# Side-chain requirements for a minibinder against a β-spectrin PH domain

The target was the pleckstrin homology (PH) domain of human spectrin beta chain, non-erythrocytic 2. The site lay along exposed β-strands, bordered by loops and a helix.

Target sequence: QEQMEGMLCRKQEMEAFGKKAANRSWQNVYCVLRRGSLGFYKDAKAASAGVPYHGEVPVSLARAQGSVAFDYRKRKHVFKLGLQDGKEYLFQAKDEAEMSSWLRVVNAAIA

Starting minibinder, 87 residues: GLRQILRDLEARLRGTQREIRLGQRILRRLQRALRRARAAGGSAAIRAEIARLQEMIRSTKDSIASLKRFARFLKAQIRRIRRAIAA

Predicted complex (target, then binder):
Amino acid sequence: QEQMEGMLCRKQEMEAFGKKAANRSWQNVYCVLRRGSLGFYKDAKAASAGVPYHGEVPVSLARAQGSVAFDYRKRKHVFKLGLQDGKEYLFQAKDEAEMSSWLRVVNAAIA
Amino acid sequence: GLRQILRDLEARLRGTQREIRLGQRILRRLQRALRRARAAGGSAAIRAEIARLQEMIRSTKDSIASLKRFARFLKAQIRRIRRAIAA
Repeated sequence: QEQMEGMLCRKQEMEAFGKKAANRSWQNVYCVLRRGSLGFYKDAKAASAGVPYHGEVPVSLARAQGSVAFDYRKRKHVFKLGLQDGKEYLFQAKDEAEMSSWLRVVNAAIA
Repeated sequence: GLRQILRDLEARLRGTQREIRLGQRILRRLQRALRRARAAGGSAAIRAEIARLQEMIRSTKDSIASLKRFARFLKAQIRRIRRAIAA
């Protein structure tokens, strides 16, 4: 099973189908990919303690879609994650290599 | 209801198709840059740039493929919803 974790900058673009997210600001989030789900935490300490970011439950990657965010130009190294329920996130990695690694692991977990 | 779900899927499909077109343009630019770098010679700096371009091209191709698979999925869901509305 593919696993990966680390700090990313996250922006939520969409809530469920057809609904823009209420808070669309960029925020640092510690992301943990495990067993086909992506969990969000304030930092590594919160992840170890199992304390979710703002009470968010892990999101399932089943039938999700991950790709470079070709239409987002304001920041470099941004990828997009679209979930089955219509939620959409942007994630910024620190560099091209980290973005590519996240995309490879995310897409492997989707498959 | 079903008609709102259909509208949301159609909007998502249009966005996905737009991203594919953008990705294809970016891919062509990267491929041209790679050809230029190969023509410029074999210095260490140019070899590093070639490797970087090759990785970017691979990532771009993989993303385009992911978007195309997702577009096919959305089209199938749209057909299902349209049939459900017609029944």

Every structure and every verdict on binding here came from computation, not from experiment.

At the start, binder L22 and I26 on helix 1 and T60, S63, I64 and L67 on helix 2 surrounded target F70. Binder S63 and S66 hydrogen-bonded to the backbone of target V68 and G66, respectively, and binder E19 formed a salt bridge with target K80. The binder had its own F70, which rested on target Q65. Each candidate was made from, and compared with, the best design so far, called the template.

## The strand edge and its flanks

The first candidate combined R12→Y, E19→Q and S66→N and was predicted to be neutral. Binder R12 had only grazed the target, whereas tyrosine reached target F17 and hydrogen-bonded to E88. Glutamine replaced the salt bridge to target K80 with a hydrogen bond. Asparagine kept the bond to target G66 but exchanged Q65 for N107. Gains and losses may have cancelled, and the template was kept.

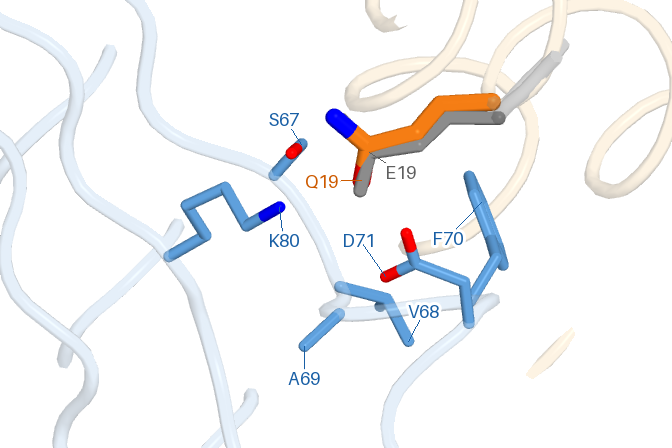
E19→Q is shown near target F70, D71 and K80, with the old side chain gray, the new one orange and target residues blue. Throughout, dashed lines are the polar contacts of just the one model drawn; the text follows the consensus of the predictions, so the two can differ.

L9→V with M56→R left binding about as likely, by the model, and neither was adopted. Binder position 9, on helix 1, had no stable target contact with either side chain. On helix 2, arginine only brushed target E96, as methionine had, so neither position had found a partner.

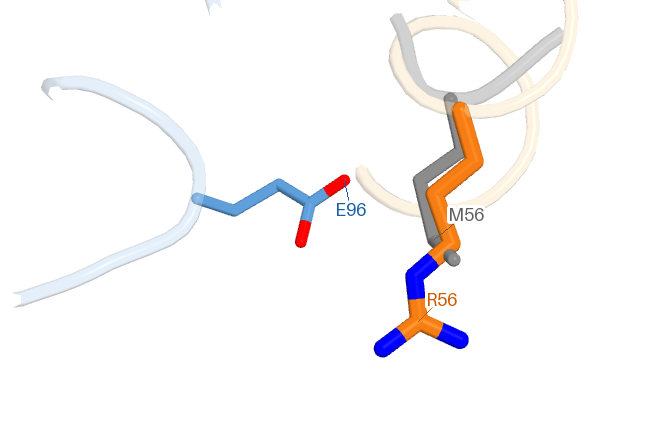
M56→R is shown beside target E96.

Pairing R12→N with S63→L was predicted to be strongly deleterious, and the pair was dropped. The binder could not be placed reliably, leaving no new contacts to interpret. Binder S63 had fitted against target S67, V68 and F70, and leucine is larger and cannot make its side-chain hydrogen bond, but this candidate did not separate the two mutations.

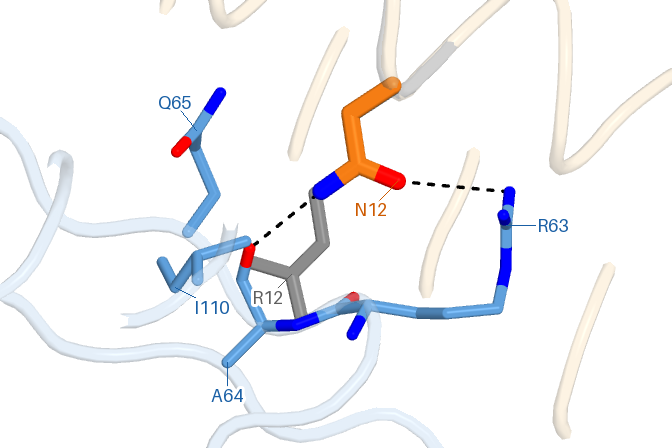
R12→N is shown near target R63, A64, Q65 and I110, with the template laid onto the new pose.

R12→F alone made the design far less likely to bind, by the model, and was rejected. No dependable pose emerged. The arginine's faint contacts with target G82, L83, G86 and E88 did not explain so large a loss, particularly as the similar tyrosine had been tolerated in the first candidate.

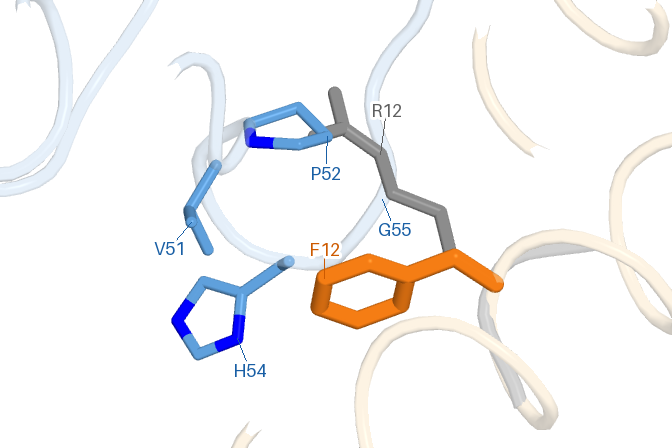
R12→F is shown near target V51, P52, H54 and G55, with the template overlaid on the new pose.

The helix 2 mutations M56→R and F70→H were together predicted to be harmless, but offered no reason to change the template. This time arginine formed a salt bridge with target E96, while histidine lay on target Q65 as phenylalanine had. A charge pair at the rim competes with water, which may be why no advantage appeared.

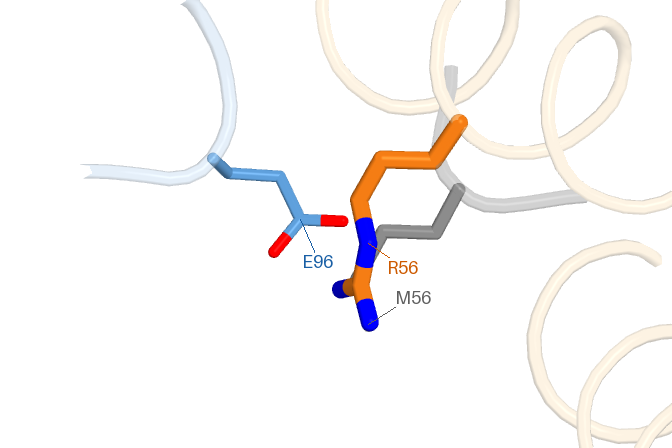
M56→R is drawn with target E96.

## Around target F70, and out along helix 1

G23→V with S63→Q was predicted to be very harmful and was discarded. Binder G23 had lightly touched target F70 from helix 1, and S63 had met the same ring from helix 2. Both replacements added bulk there, so crowding was plausible, although the pose was too uncertain to confirm it.

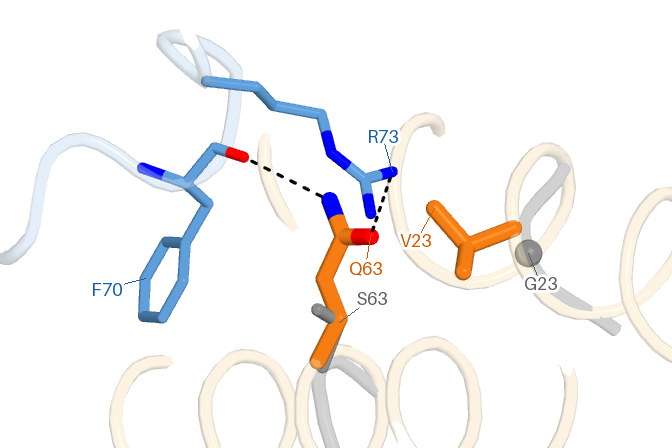
S63→Q and G23→V are shown with target F70 and R73, the template superimposed on the new pose.

On its own, S63→L was predicted to be severely deleterious, so the template stood. Again there was no trustworthy pose. Changing this serine was thus sufficient for a large predicted loss, probably because a small hydroxyl side chain could both fit against the strand and bond to the backbone of target V68.

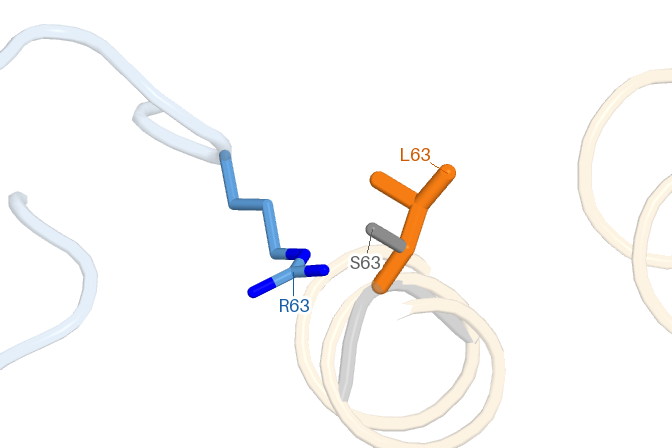
S63→L is shown near target R63, with the template laid onto the new pose.

D8→A was predicted to be beneficial, and this candidate became the template. Neither side chain at this helix 1 position held a steady contact with the target, so the contacts did not explain the gain. Alanine's greater preference for helices was one possible contribution.

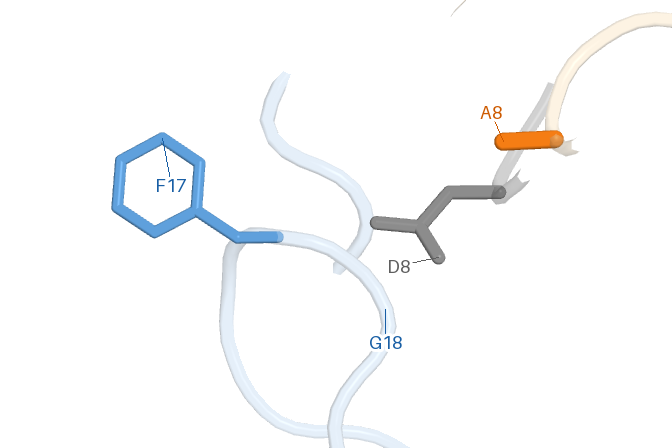
D8→A is shown with target F17 and G18.

With G23→M, the model made binding far less likely, and glycine was retained. The complex had no reliable arrangement. Glycine's slight contact with target F70 may have understated its role: lacking a side chain, it could have left room for that ring or for close packing of the binder's helices.

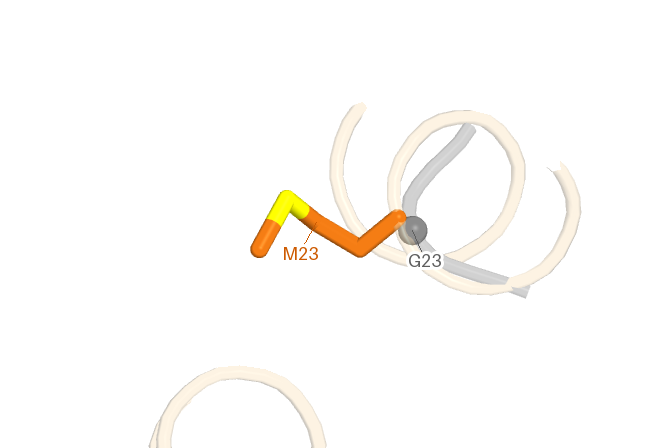
G23→M is shown with the template overlaid on the new pose and no target residue near enough to draw.

A candidate carrying E19→I, R58→E and S63→N was predicted to be highly deleterious and was set aside. Isoleucine could not preserve the salt bridge to target K80, and asparagine enlarged the side chain facing target V68. Binder R58 had made no lasting target contact. With an uncertain pose and three mutations, the loss could not be apportioned.

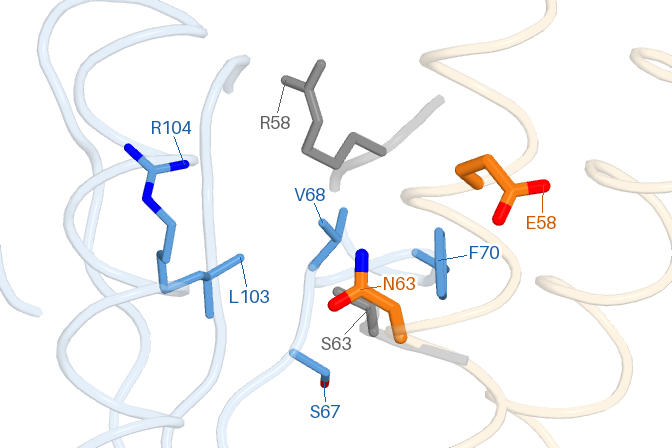
S63→N and R58→E are shown with target S67, V68, F70, L103 and R104.

G23→W together with M56→H was predicted to be very harmful and was not kept. Tryptophan put the largest side chain where glycine had skirted target F70, while histidine replaced a methionine that, in this template, lay against target E96. No credible pose resulted. Crowding at binder position 23 would agree with G23→M, though histidine may have contributed.

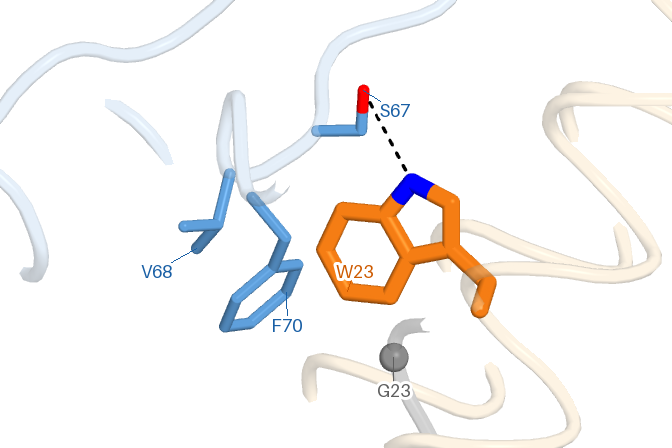
G23→W is shown near target S67, V68 and F70.

For M56→H with S66→Y, binding was far less likely, by the model, and the template was unchanged. Binder S66 had hydrogen-bonded to target Q65 and the G66 backbone, at a distance probably too short for tyrosine. The new pose was unreliable, however, and M56→H was never tried alone.

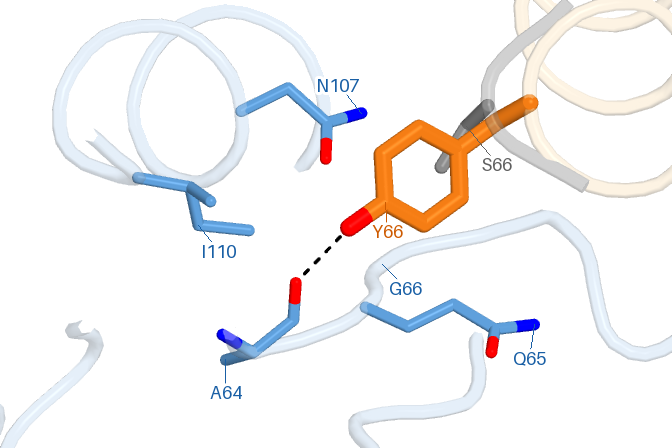
S66→Y is shown among target A64, Q65, G66, N107 and I110.

## The target's F17 loop and E88

The combination of A8→D, L9→V and R12→Y was predicted to be strongly beneficial and became the template. Binder positions 8 and 9 had lacked stable target contacts, and R12 had only skimmed the surface. Now D8 lay against target F17 and G18, V9 met F17, and Y12 packed against F17 and E88 while hydrogen-bonding to the latter. Helix 1 had gathered around another aromatic ring on the target.

Because D8 restored the starting residue, this design differed from the start only by L9→V and R12→Y. Each had appeared in a neutral candidate with other mutations, which suggested, without proving, that they worked together.

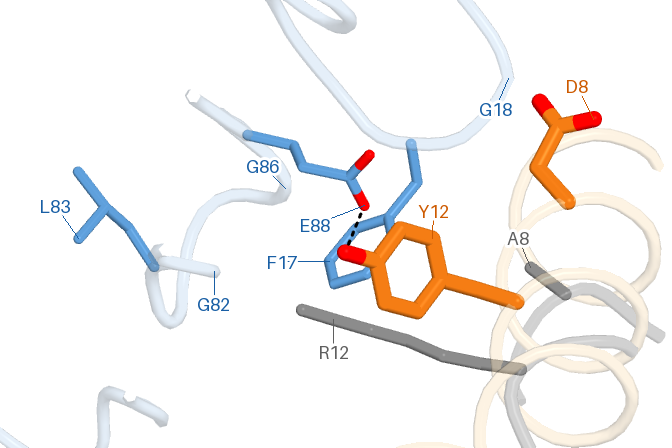
R12→Y and A8→D are shown with target F17, G18, G82, L83, G86 and E88.

Adding I5→F and T16→K was predicted to be slightly helpful, and both were carried forward. Neither original residue had steadily engaged the target. Binder F5 joined the cluster on target F17, while K16 hydrogen-bonded to target Q65 and formed a salt bridge with E88. The lysine also approached target K80, a like charge that may have limited the gain. Neither mutation was assessed separately.

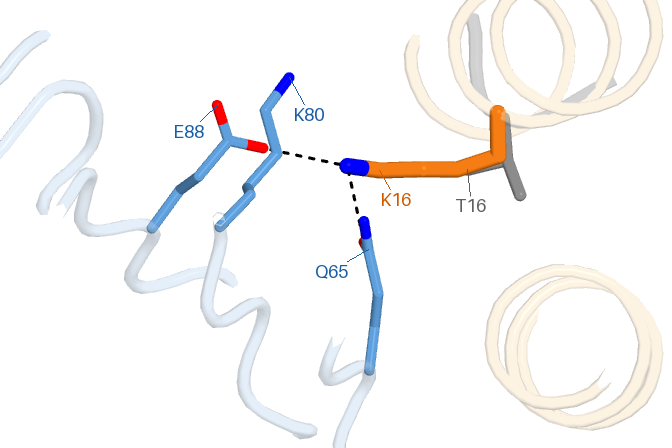
T16→K is shown with target Q65, K80 and E88.

Y12→M, Q54→E and E55→L were jointly predicted to be neutral and were not adopted. Methionine kept tyrosine's contact with target F17 but lost those with E88. On helix 2, position 54 remained out of steady contact, and leucine lay on target S100 as glutamate had. Tyrosine's hydrogen bond seemed dispensable here, although a new salt bridge between binder R52 and target E96 may have compensated.

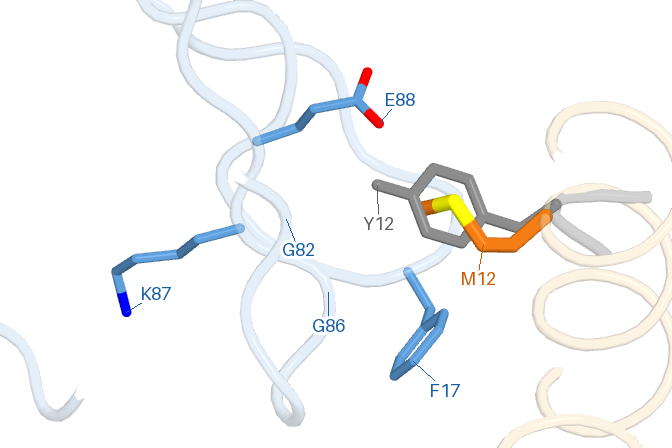
Y12→M is shown with target F17, G82, G86, K87 and E88.

## Along binder helix 2

Taken alone, E55→L was predicted to be harmless, with no gain to carry forward. Either side chain rested on target S100, suggesting that this contact did not need a charge. Binder R52 again paired with target E96, while binder I64 lost contact with target F70.

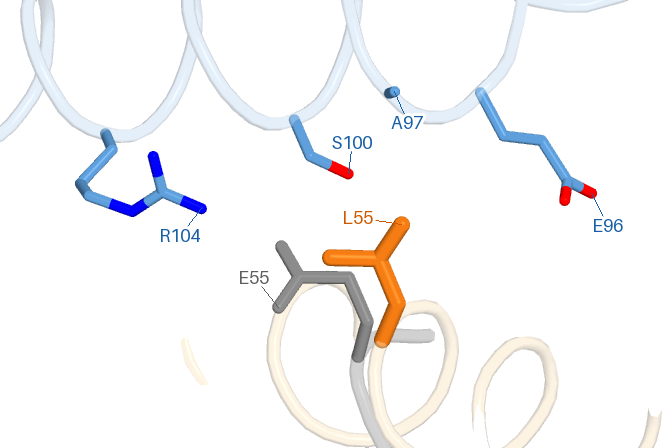
E55→L is shown beside target E96, A97, S100 and R104.

M56→Y with S63→D made binding much less likely, by the model, and was rejected. The binder had no dependable placement. Its M56 had been only marginally in touch with target E96, whereas S63 had bonded to the V68 backbone. Burying a carboxylate in that confined spot was a likely cost, though the tyrosine's share was unknown.

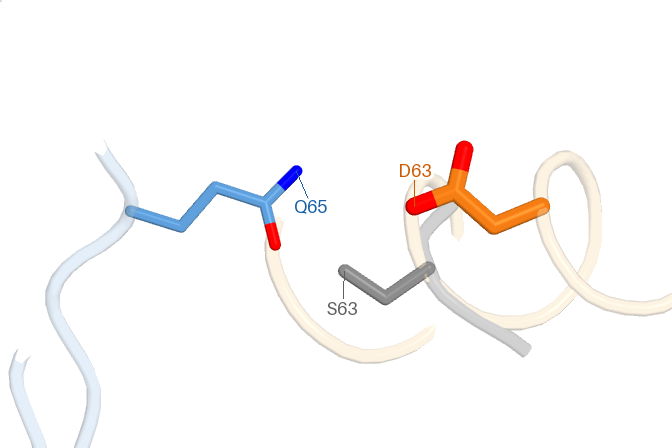
S63→D is shown near target Q65, with the template superimposed on the new pose.

The binder mutations Y12→W, F70→Q and L74→W were predicted to be deleterious as a set, and the template was retained. Both tryptophans touched target F17, as their predecessors had, but position 12 lost its contacts with E88. Binder F70 had covered target A64, Q65, G82 and L83; glutamine kept only Q65 and added a hydrogen bond to the R63 backbone. Binder K16 and E19 also lost their hydrogen bonds to target Q65. Reduced nonpolar packing and a disturbed polar network could both have mattered.

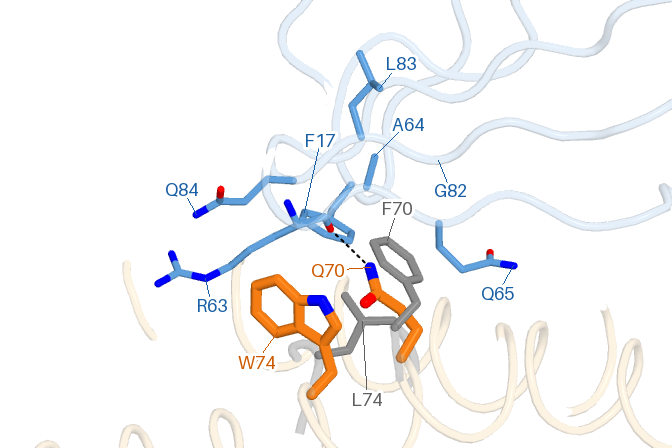
Binder F70→Q and L74→W are shown with target F17, R63, A64, Q65, G82, L83 and Q84.

## The interface as a whole

The best design was the candidate that added I5→F and T16→K to L9→V and R12→Y. By the model, it was far more likely to bind than the start, and its interface was predicted with confidence.

Final sequence: GLRQFLRDVEAYLRGKQREIRLGQRILRRLQRALRRARAAGGSAAIRAEIARLQEMIRSTKDSIASLKRFARFLKAQIRRIRRAIAA

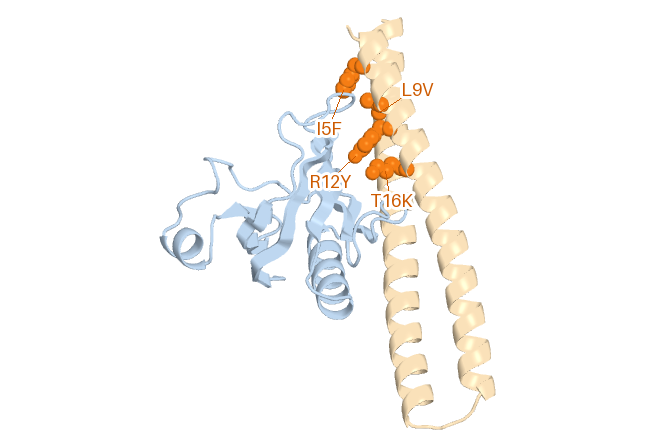
The final complex is shown with the target pale blue, the binder pale orange and side chains that differ from the start as orange spheres.

The predictions favored a binder that enclosed target F70 and F17 while lying close against the strand edge. Around target F70, that meant nonpolar binder L22, I26, I64 and L67, along with T60. Around target F17, it meant aromatic or aliphatic residues at binder positions 5, 9, 12 and 74. Tyrosine at 12 did best alongside V9, methionine was tolerated in one combination, and phenylalanine fared very poorly in the starting background.

Along the strand, the predictions favored small hydrogen-bonding side chains: serine at binder position 63, and serine or possibly asparagine at 66. The best design also paired binder K16 with target E88 and E19 with target K80, and kept a ring at binder position 70 over target Q65. Leucine at binder position 55 or arginine at 56 made little predicted difference.

The clearest things to avoid were bulk at binder G23 and replacement of S63, since every candidate with either suffered a large predicted loss. Tyrosine at binder position 66, glutamine at 70 and aromatic residues at 56 were also suspect, although they were tried only alongside other mutations.